# A minibinder against a bacterial TlpA family protein disulfide reductase

Target sequence: MKRVANGVLKKLLTCCILTVLLRGTSMPAQSCSTESDPATRTKVGTQMPAFTVTDSDGKTFSLKSQRGKVVVLNFWATWCGPCKYEIPRLEKEIWQRYKSDPNFVMMAIAREQTDKEIVPFQKSSHFSYPIASDPKRSTYGLFAESGIPRSYVVDGDGKILFQTVGYCEGDFDHMKAEIEQALQKPHK

Starting binder, 65 residues: QEPSFSQDGPSPEEQEFFEEFMRRLEELYEALENLGDPELQDQLLDQFYEDGYKQYQELRRRQQQ

The site centers on the target's Trp79 to Tyr85 segment, which includes the cysteine pair typical of this family. In the starting model, the binder's N-terminal loop runs past the target's Trp79, Arg111, Ile148 and Tyr167. Its two helices gather around the target's Tyr85 and reach a hydrophobic N-terminal helix that carries Leu12 and Cys16.

All structures and binding effects here are computed, and none has been measured. Changes are always in the binder, and each mutant is built on and compared with the current lead, the best design up to that point.

## The binder's helices and the edge of the site

The first mutant combines R24E in helix 1 with Q57Y in helix 2. Arg24 has no stable partner, and Gln57 only grazes the target's Gln30. The pair is expected to enhance affinity greatly, and this becomes the current lead. Glu24 rests against the target's Val8, while Tyr57 makes no lasting contact. The pose also shifts: the binder's Glu2 reaches the target's Cys32, Cys168 and Glu169, and the loop slides by one residue, so that Phe5 and Gln7 take over backbone hydrogen bonds from Ser4 and Ser6. The gain may owe more to this reseating than to either new side chain.

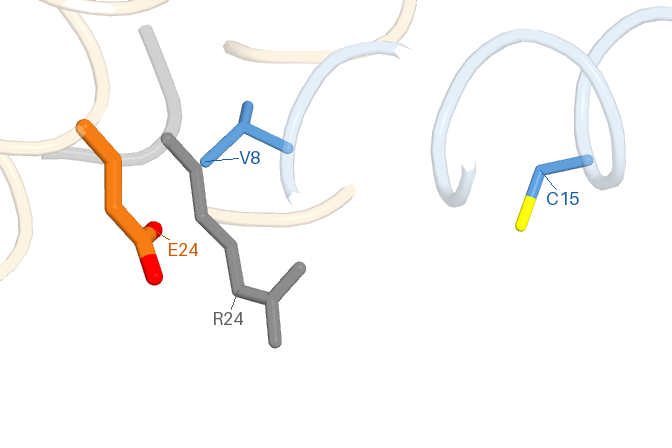
R24E near the target's Val8 and Cys15, with the old side chain gray, the new one orange and target residues blue. Dashes in these pictures mark polar contacts in a single prediction; the discussion ignores those that don't recur across predictions.

Next come A31Y and D46S. Ala31 in helix 1 lies against the target's Asn6 and Leu9, and Asp46 in helix 2 forms a salt bridge with its Lys92. This mutant is predicted to be damaging and is set aside. Tyr31 keeps only Leu9, and Ser46 hardly reaches Lys92. Losing the charge pair is a plausible cost, though the bulky tyrosine could share the blame.

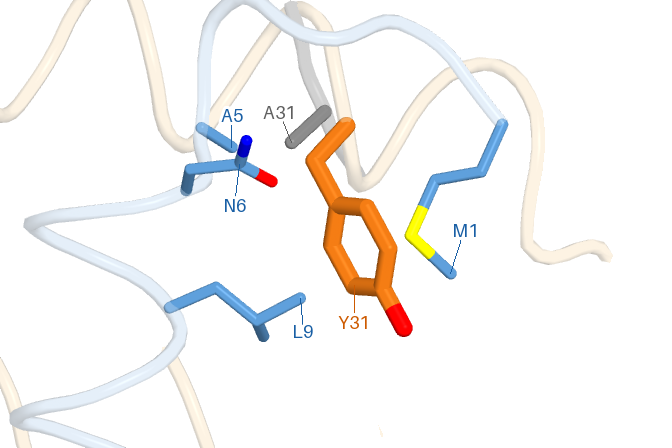
A31Y beside the target's Met1, Ala5, Asn6 and Leu9.

## The binder's N-terminal loop

Q7R and D8S alter neighboring loop residues. Gln7 lies against the target's Trp79, Cys80 and Pro82 and hydrogen bonds to the backbone of Trp79, Gly81 and Ile148. Asp8 forms a salt bridge with the target's Arg111 and contacts Ser146 and Gly147. Predicted affinity falls sharply, and the binder can no longer be placed reliably. Removing an acid and adding a long cation near Arg111 probably disrupts this polar network.

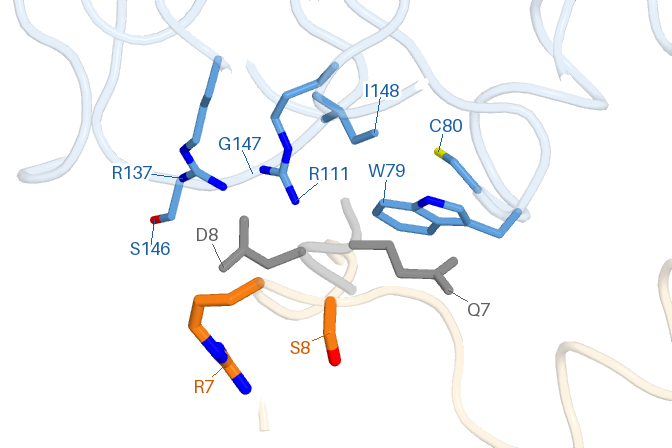
Q7R and D8S overlaid on the earlier design's pose, near the target's Trp79, Arg111 and Ile148.

Another mutant shortens the same glutamine with Q7N and adds F21L in helix 1, where Phe21 leans on the target's Tyr85. Together they are expected to reduce affinity, so the lead stands. Leu21 still meets Tyr85. Asn7 keeps Pro82 and the backbone bond to Ile148 but loses Trp79, Cys80 and Gly81. An amide one carbon shorter seems unable to span the site, although the lost ring at 21 may also matter.

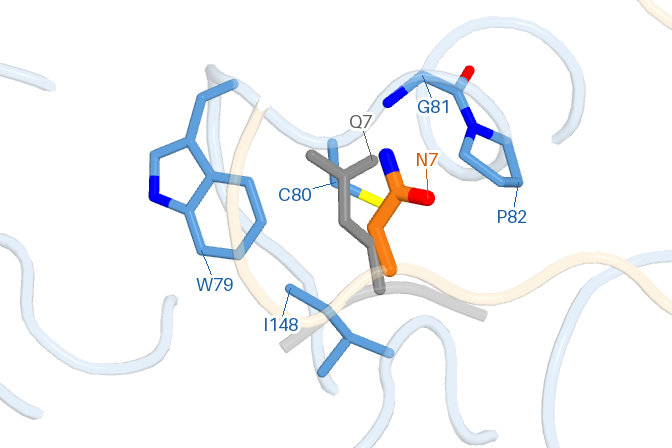
Q7N among the target's Trp79, Cys80, Gly81, Pro82 and Ile148.

F5L is tested alone. Phe5 sits on the target's Pro82 and pairs its backbone with Tyr167. The change is predicted to be advantageous and joins the current lead. Leu5 preserves both interactions, while the binder's Ser4 gains the target's Gly166 and Glu2 gives up Cys32, Cys168 and Glu169. Leucine may cover the proline while letting the loop settle more comfortably.

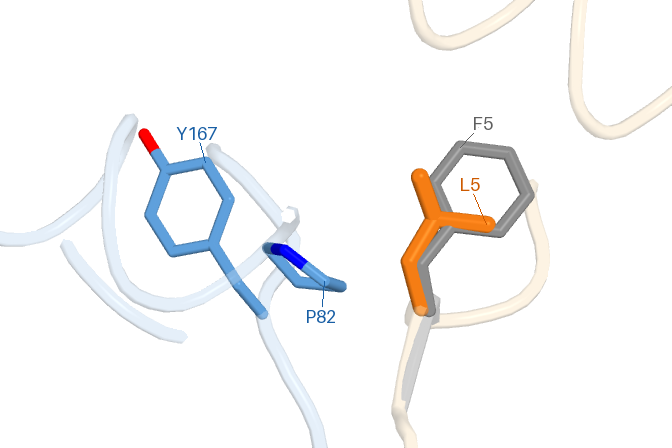
F5L next to the target's Pro82 and Tyr167.

## Helix faces and the adjoining loop

E27M replaces a helix 1 glutamate that lies against the target's Val8. It is expected to reduce affinity and is dropped. Met27 finds no consistent partner, the binder's Glu24 and Phe48 lose Val8, and its Gln47 loses Leu12. Although methionine looks suited to a hydrophobic neighbor, the contact with this target helix appears to loosen.

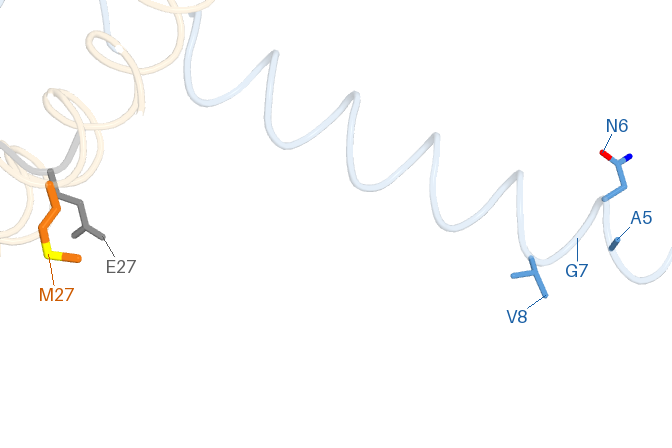
E27M near the target's Ala5, Asn6, Gly7 and Val8.

G9P comes paired with Y53L. Gly9 in the loop brushes the target's Trp79 and Arg111, and Tyr53 in helix 2 contacts its Tyr85, Tyr167 and Glu169. The prediction is that the pair is damaging, and neither change is kept. Pro9 has no regular contact and Leu53 retains only Tyr85. The loop also slips, with Ser4 replacing Leu5 as the backbone partner of the target's Tyr167. Proline's restricted backbone may cause the slip, but the two effects are not separated.

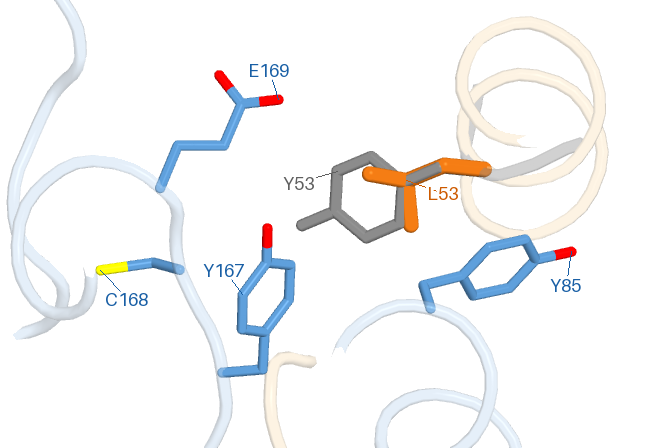
Y53L with the target's Tyr85, Tyr167, Cys168 and Glu169.

F18W and M22F enlarge two residues of helix 1. Phe18 covers the target's Gly81, Lys84 and Tyr85, and Met22 touches its Ser124. This mutant is expected to reduce affinity substantially and is discarded. Phe22 reaches Lys84, Phe121 and Ser125, but Trp18 loses Tyr85, and the binder's Tyr53 loses Glu169. The larger rings may disturb the fit around Tyr85, despite the new contacts.

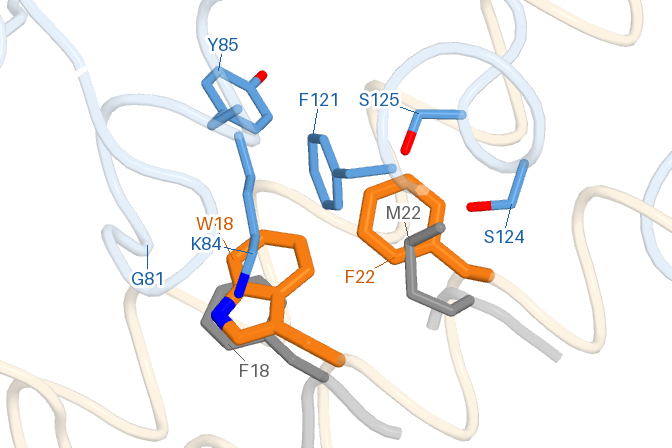
F18W and M22F facing the target's Gly81, Lys84, Tyr85, Phe121, Ser124 and Ser125.

The following mutant carries L5M, D8E and D51W. Leu5 holds the target's Pro82 and Tyr167, Asp8 pairs with its Arg111, and Asp51 in helix 2 skims its Leu12 and Cys15. The combination is predicted to be very damaging, leaving the lead unchanged. Locally it looks sound: Met5 keeps leucine's contacts, Glu8 adds a salt bridge to Arg137, and Trp51 meets Lys11 and Cys15. However, the binder's Gln7 loses its hydrogen bond to Trp79, and Ala31 and Gln47 lose Leu9 and Leu12. The longer side chains may displace their neighbors, with no single culprit identifiable.

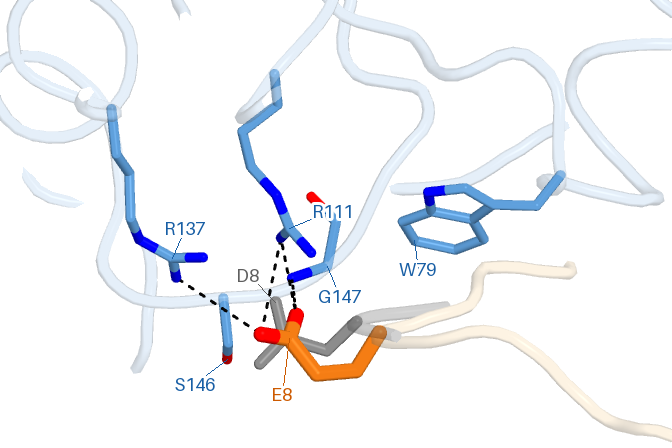
D8E among the target's Trp79, Arg111, Arg137, Ser146 and Gly147.

G9A adds just a methyl group to the glycine that skirts the target's Trp79 and Arg111. A large drop in affinity is expected, and the glycine stays. Ala9 still only grazes Trp79, but the binder's Gln7 loses its hydrogen bond to that residue and its contact with Cys80. Taken with the proline mutant, this suggests that the loop needs glycine's backbone freedom to seat its other residues.

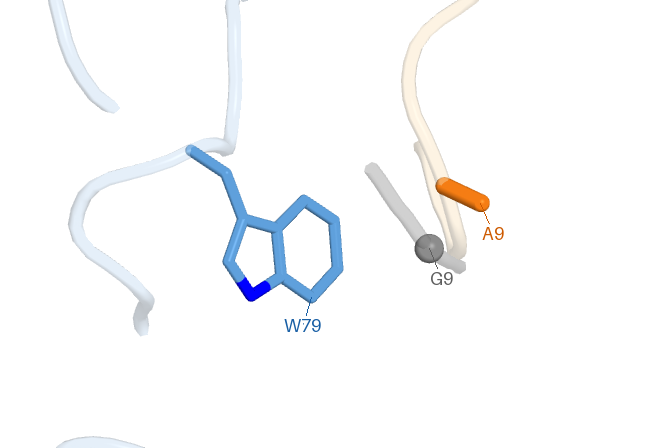
G9A beside the target's Trp79.

## The helices around the target's Tyr85

E14Q and Y56P affect one helix each. Glu14 is at the fringe of the target's Gly81, while Tyr56 spreads over Gly81, Pro82 and Tyr85. The pair is predicted to be severely damaging and is rejected, with no dependable binding pose. Proline is the likelier cause, since it removes a broad aromatic contact and tends to break helices.

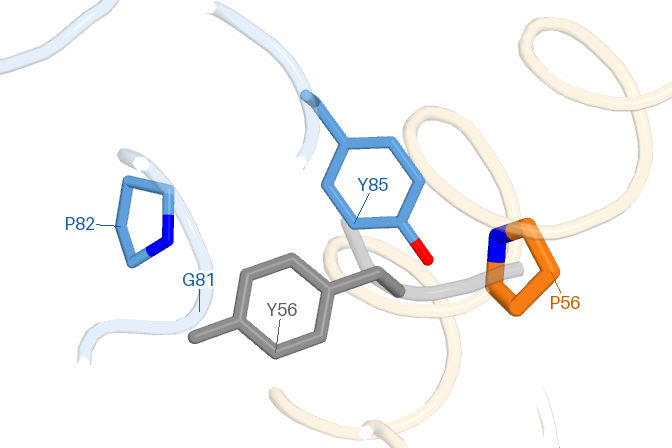
Y56P overlaid on the earlier design's pose, by the target's Gly81, Pro82 and Tyr85.

E2L, A31M and G52V are tested together. Glu2 pairs its backbone with the target's Ser31, Ala31 touches its Leu9, and Gly52 in helix 2 hydrogen bonds through its backbone to Tyr85. Expected affinity is far lower, so the lead is retained. The model settles on no clear arrangement. A branched valine might crowd Tyr85, but either of the other changes could contribute.

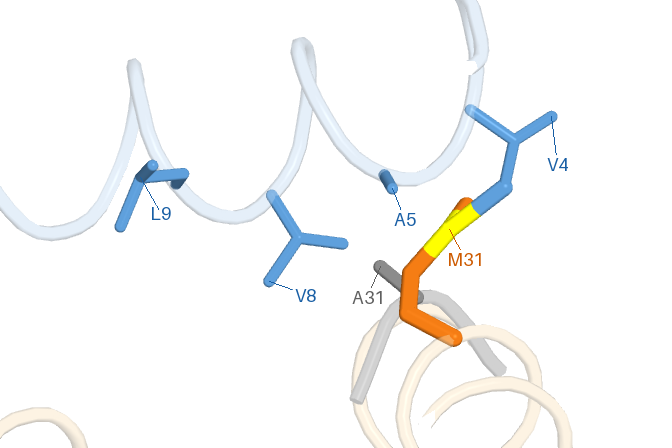
A31M near the target's Val4, Ala5, Val8 and Leu9.

In the E27G and Y49E mutant, the outgoing Glu27 contacts the target's Val8, and Tyr49 in helix 2 lies on its Tyr85 and Pro88. These changes are predicted to be highly damaging and are not kept. The binder's position becomes uncertain. Glycine may destabilize helix 1, while glutamate puts a charge where a ring covered nonpolar surface.

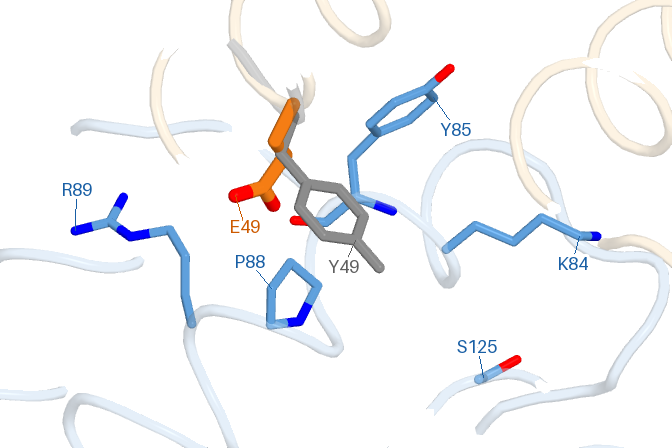
Y49E overlaid on the earlier design's pose, near the target's Lys84, Tyr85, Pro88 and Arg89.

F18W returns, now with E14M. Phe18 spans the target's Gly81, Lys84 and Tyr85, and Glu14 scarcely reaches Gly81. This mutant is expected to reduce affinity markedly and is set aside. Met14 has no settled contact, Trp18 again loses Tyr85, and the binder's Gln7 and Tyr53 lose Pro82 and Glu169, respectively. The repeat suggests that tryptophan fits poorly here, though it is never tested alone.

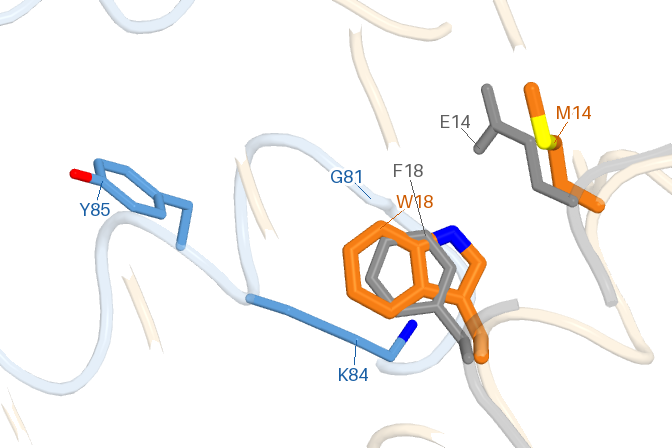
F18W and E14M by the target's Gly81, Lys84 and Tyr85.

Y49F and G52S both lie in helix 2, where Tyr49 touches the target's Tyr85 and Pro88 and Gly52 offers Tyr85 a backbone hydrogen bond. The pair is expected to enhance affinity, and both changes enter the current lead. Phe49 keeps Pro88 but releases Tyr85. Ser52 preserves the backbone bond, adds a side-chain hydrogen bond and nestles against Tyr85. A small hydroxyl seems well matched to this spot, though the benefit could come from either change.

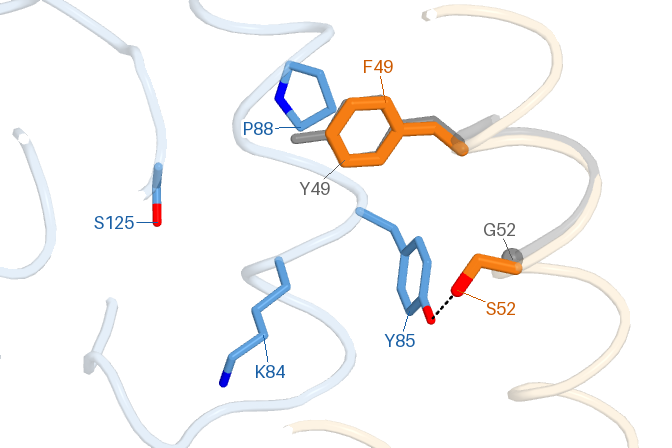
Y49F and G52S with the target's Lys84, Tyr85, Pro88 and Ser125.

## The target's Val165 to Glu169 segment

E2N, S4A and Y53L all border this segment. Glu2 pairs its backbone with the target's Ser31, touches Cys168 and sits close to the like-charged Glu169. Ser4 hydrogen bonds to the backbone of Val165 and contacts Gly166, and Tyr53 meets Tyr85, Tyr167 and Glu169. The mutant is predicted to be advantageous and becomes the current lead. Asn2 only brushes Cys32 and Cys168, Ala4 keeps Gly166, and Leu53 keeps Tyr85 and Glu169. With contacts lost at all three positions, relief of charge repulsion is a plausible explanation. Leu53 is evidently acceptable here, which casts more suspicion on proline in the earlier G9P and Y53L mutant.

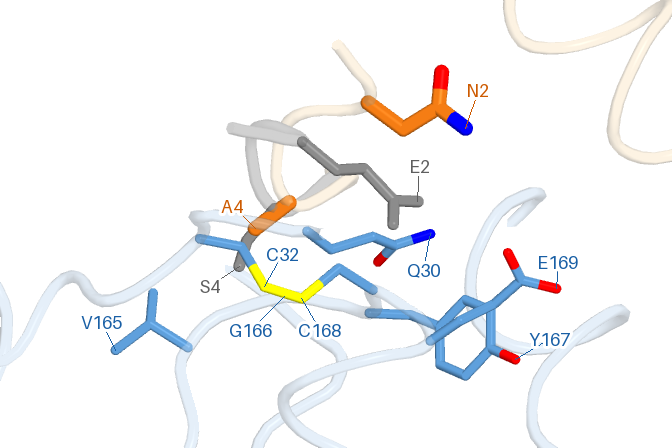
S4A and E2N along the target's Cys32 and Val165 to Glu169.

L5V and L53I introduce side chains that branch next to the backbone. Leu5 contacts the target's Pro82 and Tyr167, and Leu53 its Tyr85 and Glu169. The pair is expected to reduce affinity greatly and is dropped. Ile53 trades Glu169 for Tyr167, and Val5 moves to Gly147 and Val165. The loop slips, with the binder's Ala4 and Ser6 now bonding to Tyr167 and Ile148, while Gln7 loses Trp79 and Gly81. Valine may be too short to hold the loop on Pro82, although its effect is not isolated.

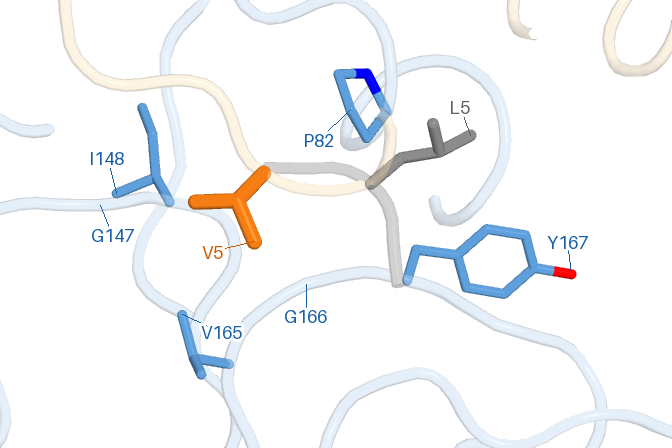
L5V near the target's Pro82, Gly147, Ile148 and Val165 to Tyr167.

## What the target wants from a binder

The best design overall carries E2N, S4A, F5L, R24E, Y49F, G52S, Y53L and Q57Y. Its interface is modelled with confidence, and its predicted affinity is far above that of the starting binder.

Final sequence: QNPALSQDGPSPEEQEFFEEFMRELEELYEALENLGDPELQDQLLDQFFEDSLKQYYELRRRQQQ

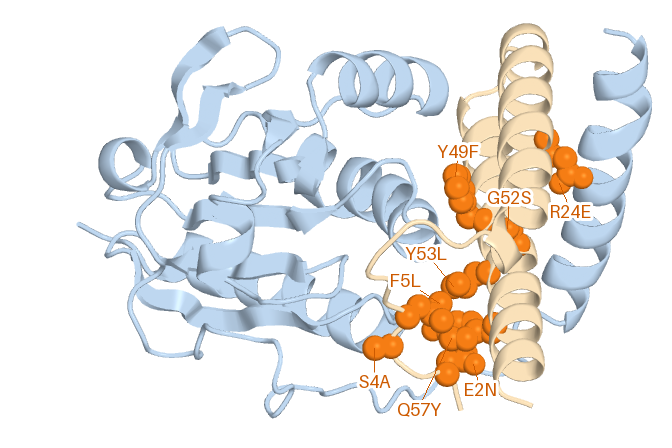
The final complex, with the target pale blue, the binder pale orange and side chains that differ from the start as orange spheres.

The predictions favor a precisely aligned binder loop. It uses leucine at 5 on the target's Pro82, glutamine at 7 by Trp79 and Gly81, aspartate at 8 against Arg111, and a flexible glycine at 9. Backbone hydrogen bonds from positions 5 and 7 to the target's Tyr167 and Ile148 hold that alignment, and a neutral residue at 2 appears preferable near Glu169.

On the helices, the models favor surrounding the target's Tyr85 with the binder's Phe18, Phe21, Leu53 and Tyr56, plus a small hydrogen-bonding serine at 52. They also favor an aromatic ring at 49 over the target's Pro88, an acid at 46 for Lys92, and glutamates at 24 and 27 beside its N-terminal helix.

The predictions argue against replacing Gly9 or Glu27. With less certainty, since these changes came in combinations, they disfavor tryptophan at 18, larger residues at 31, valine at 5 or 52, a charge at 49 and proline in helix 2. Added bulk or an extra salt bridge brings no predicted gain in the mutants that also lose contacts at Gln7 or around the target's Tyr85.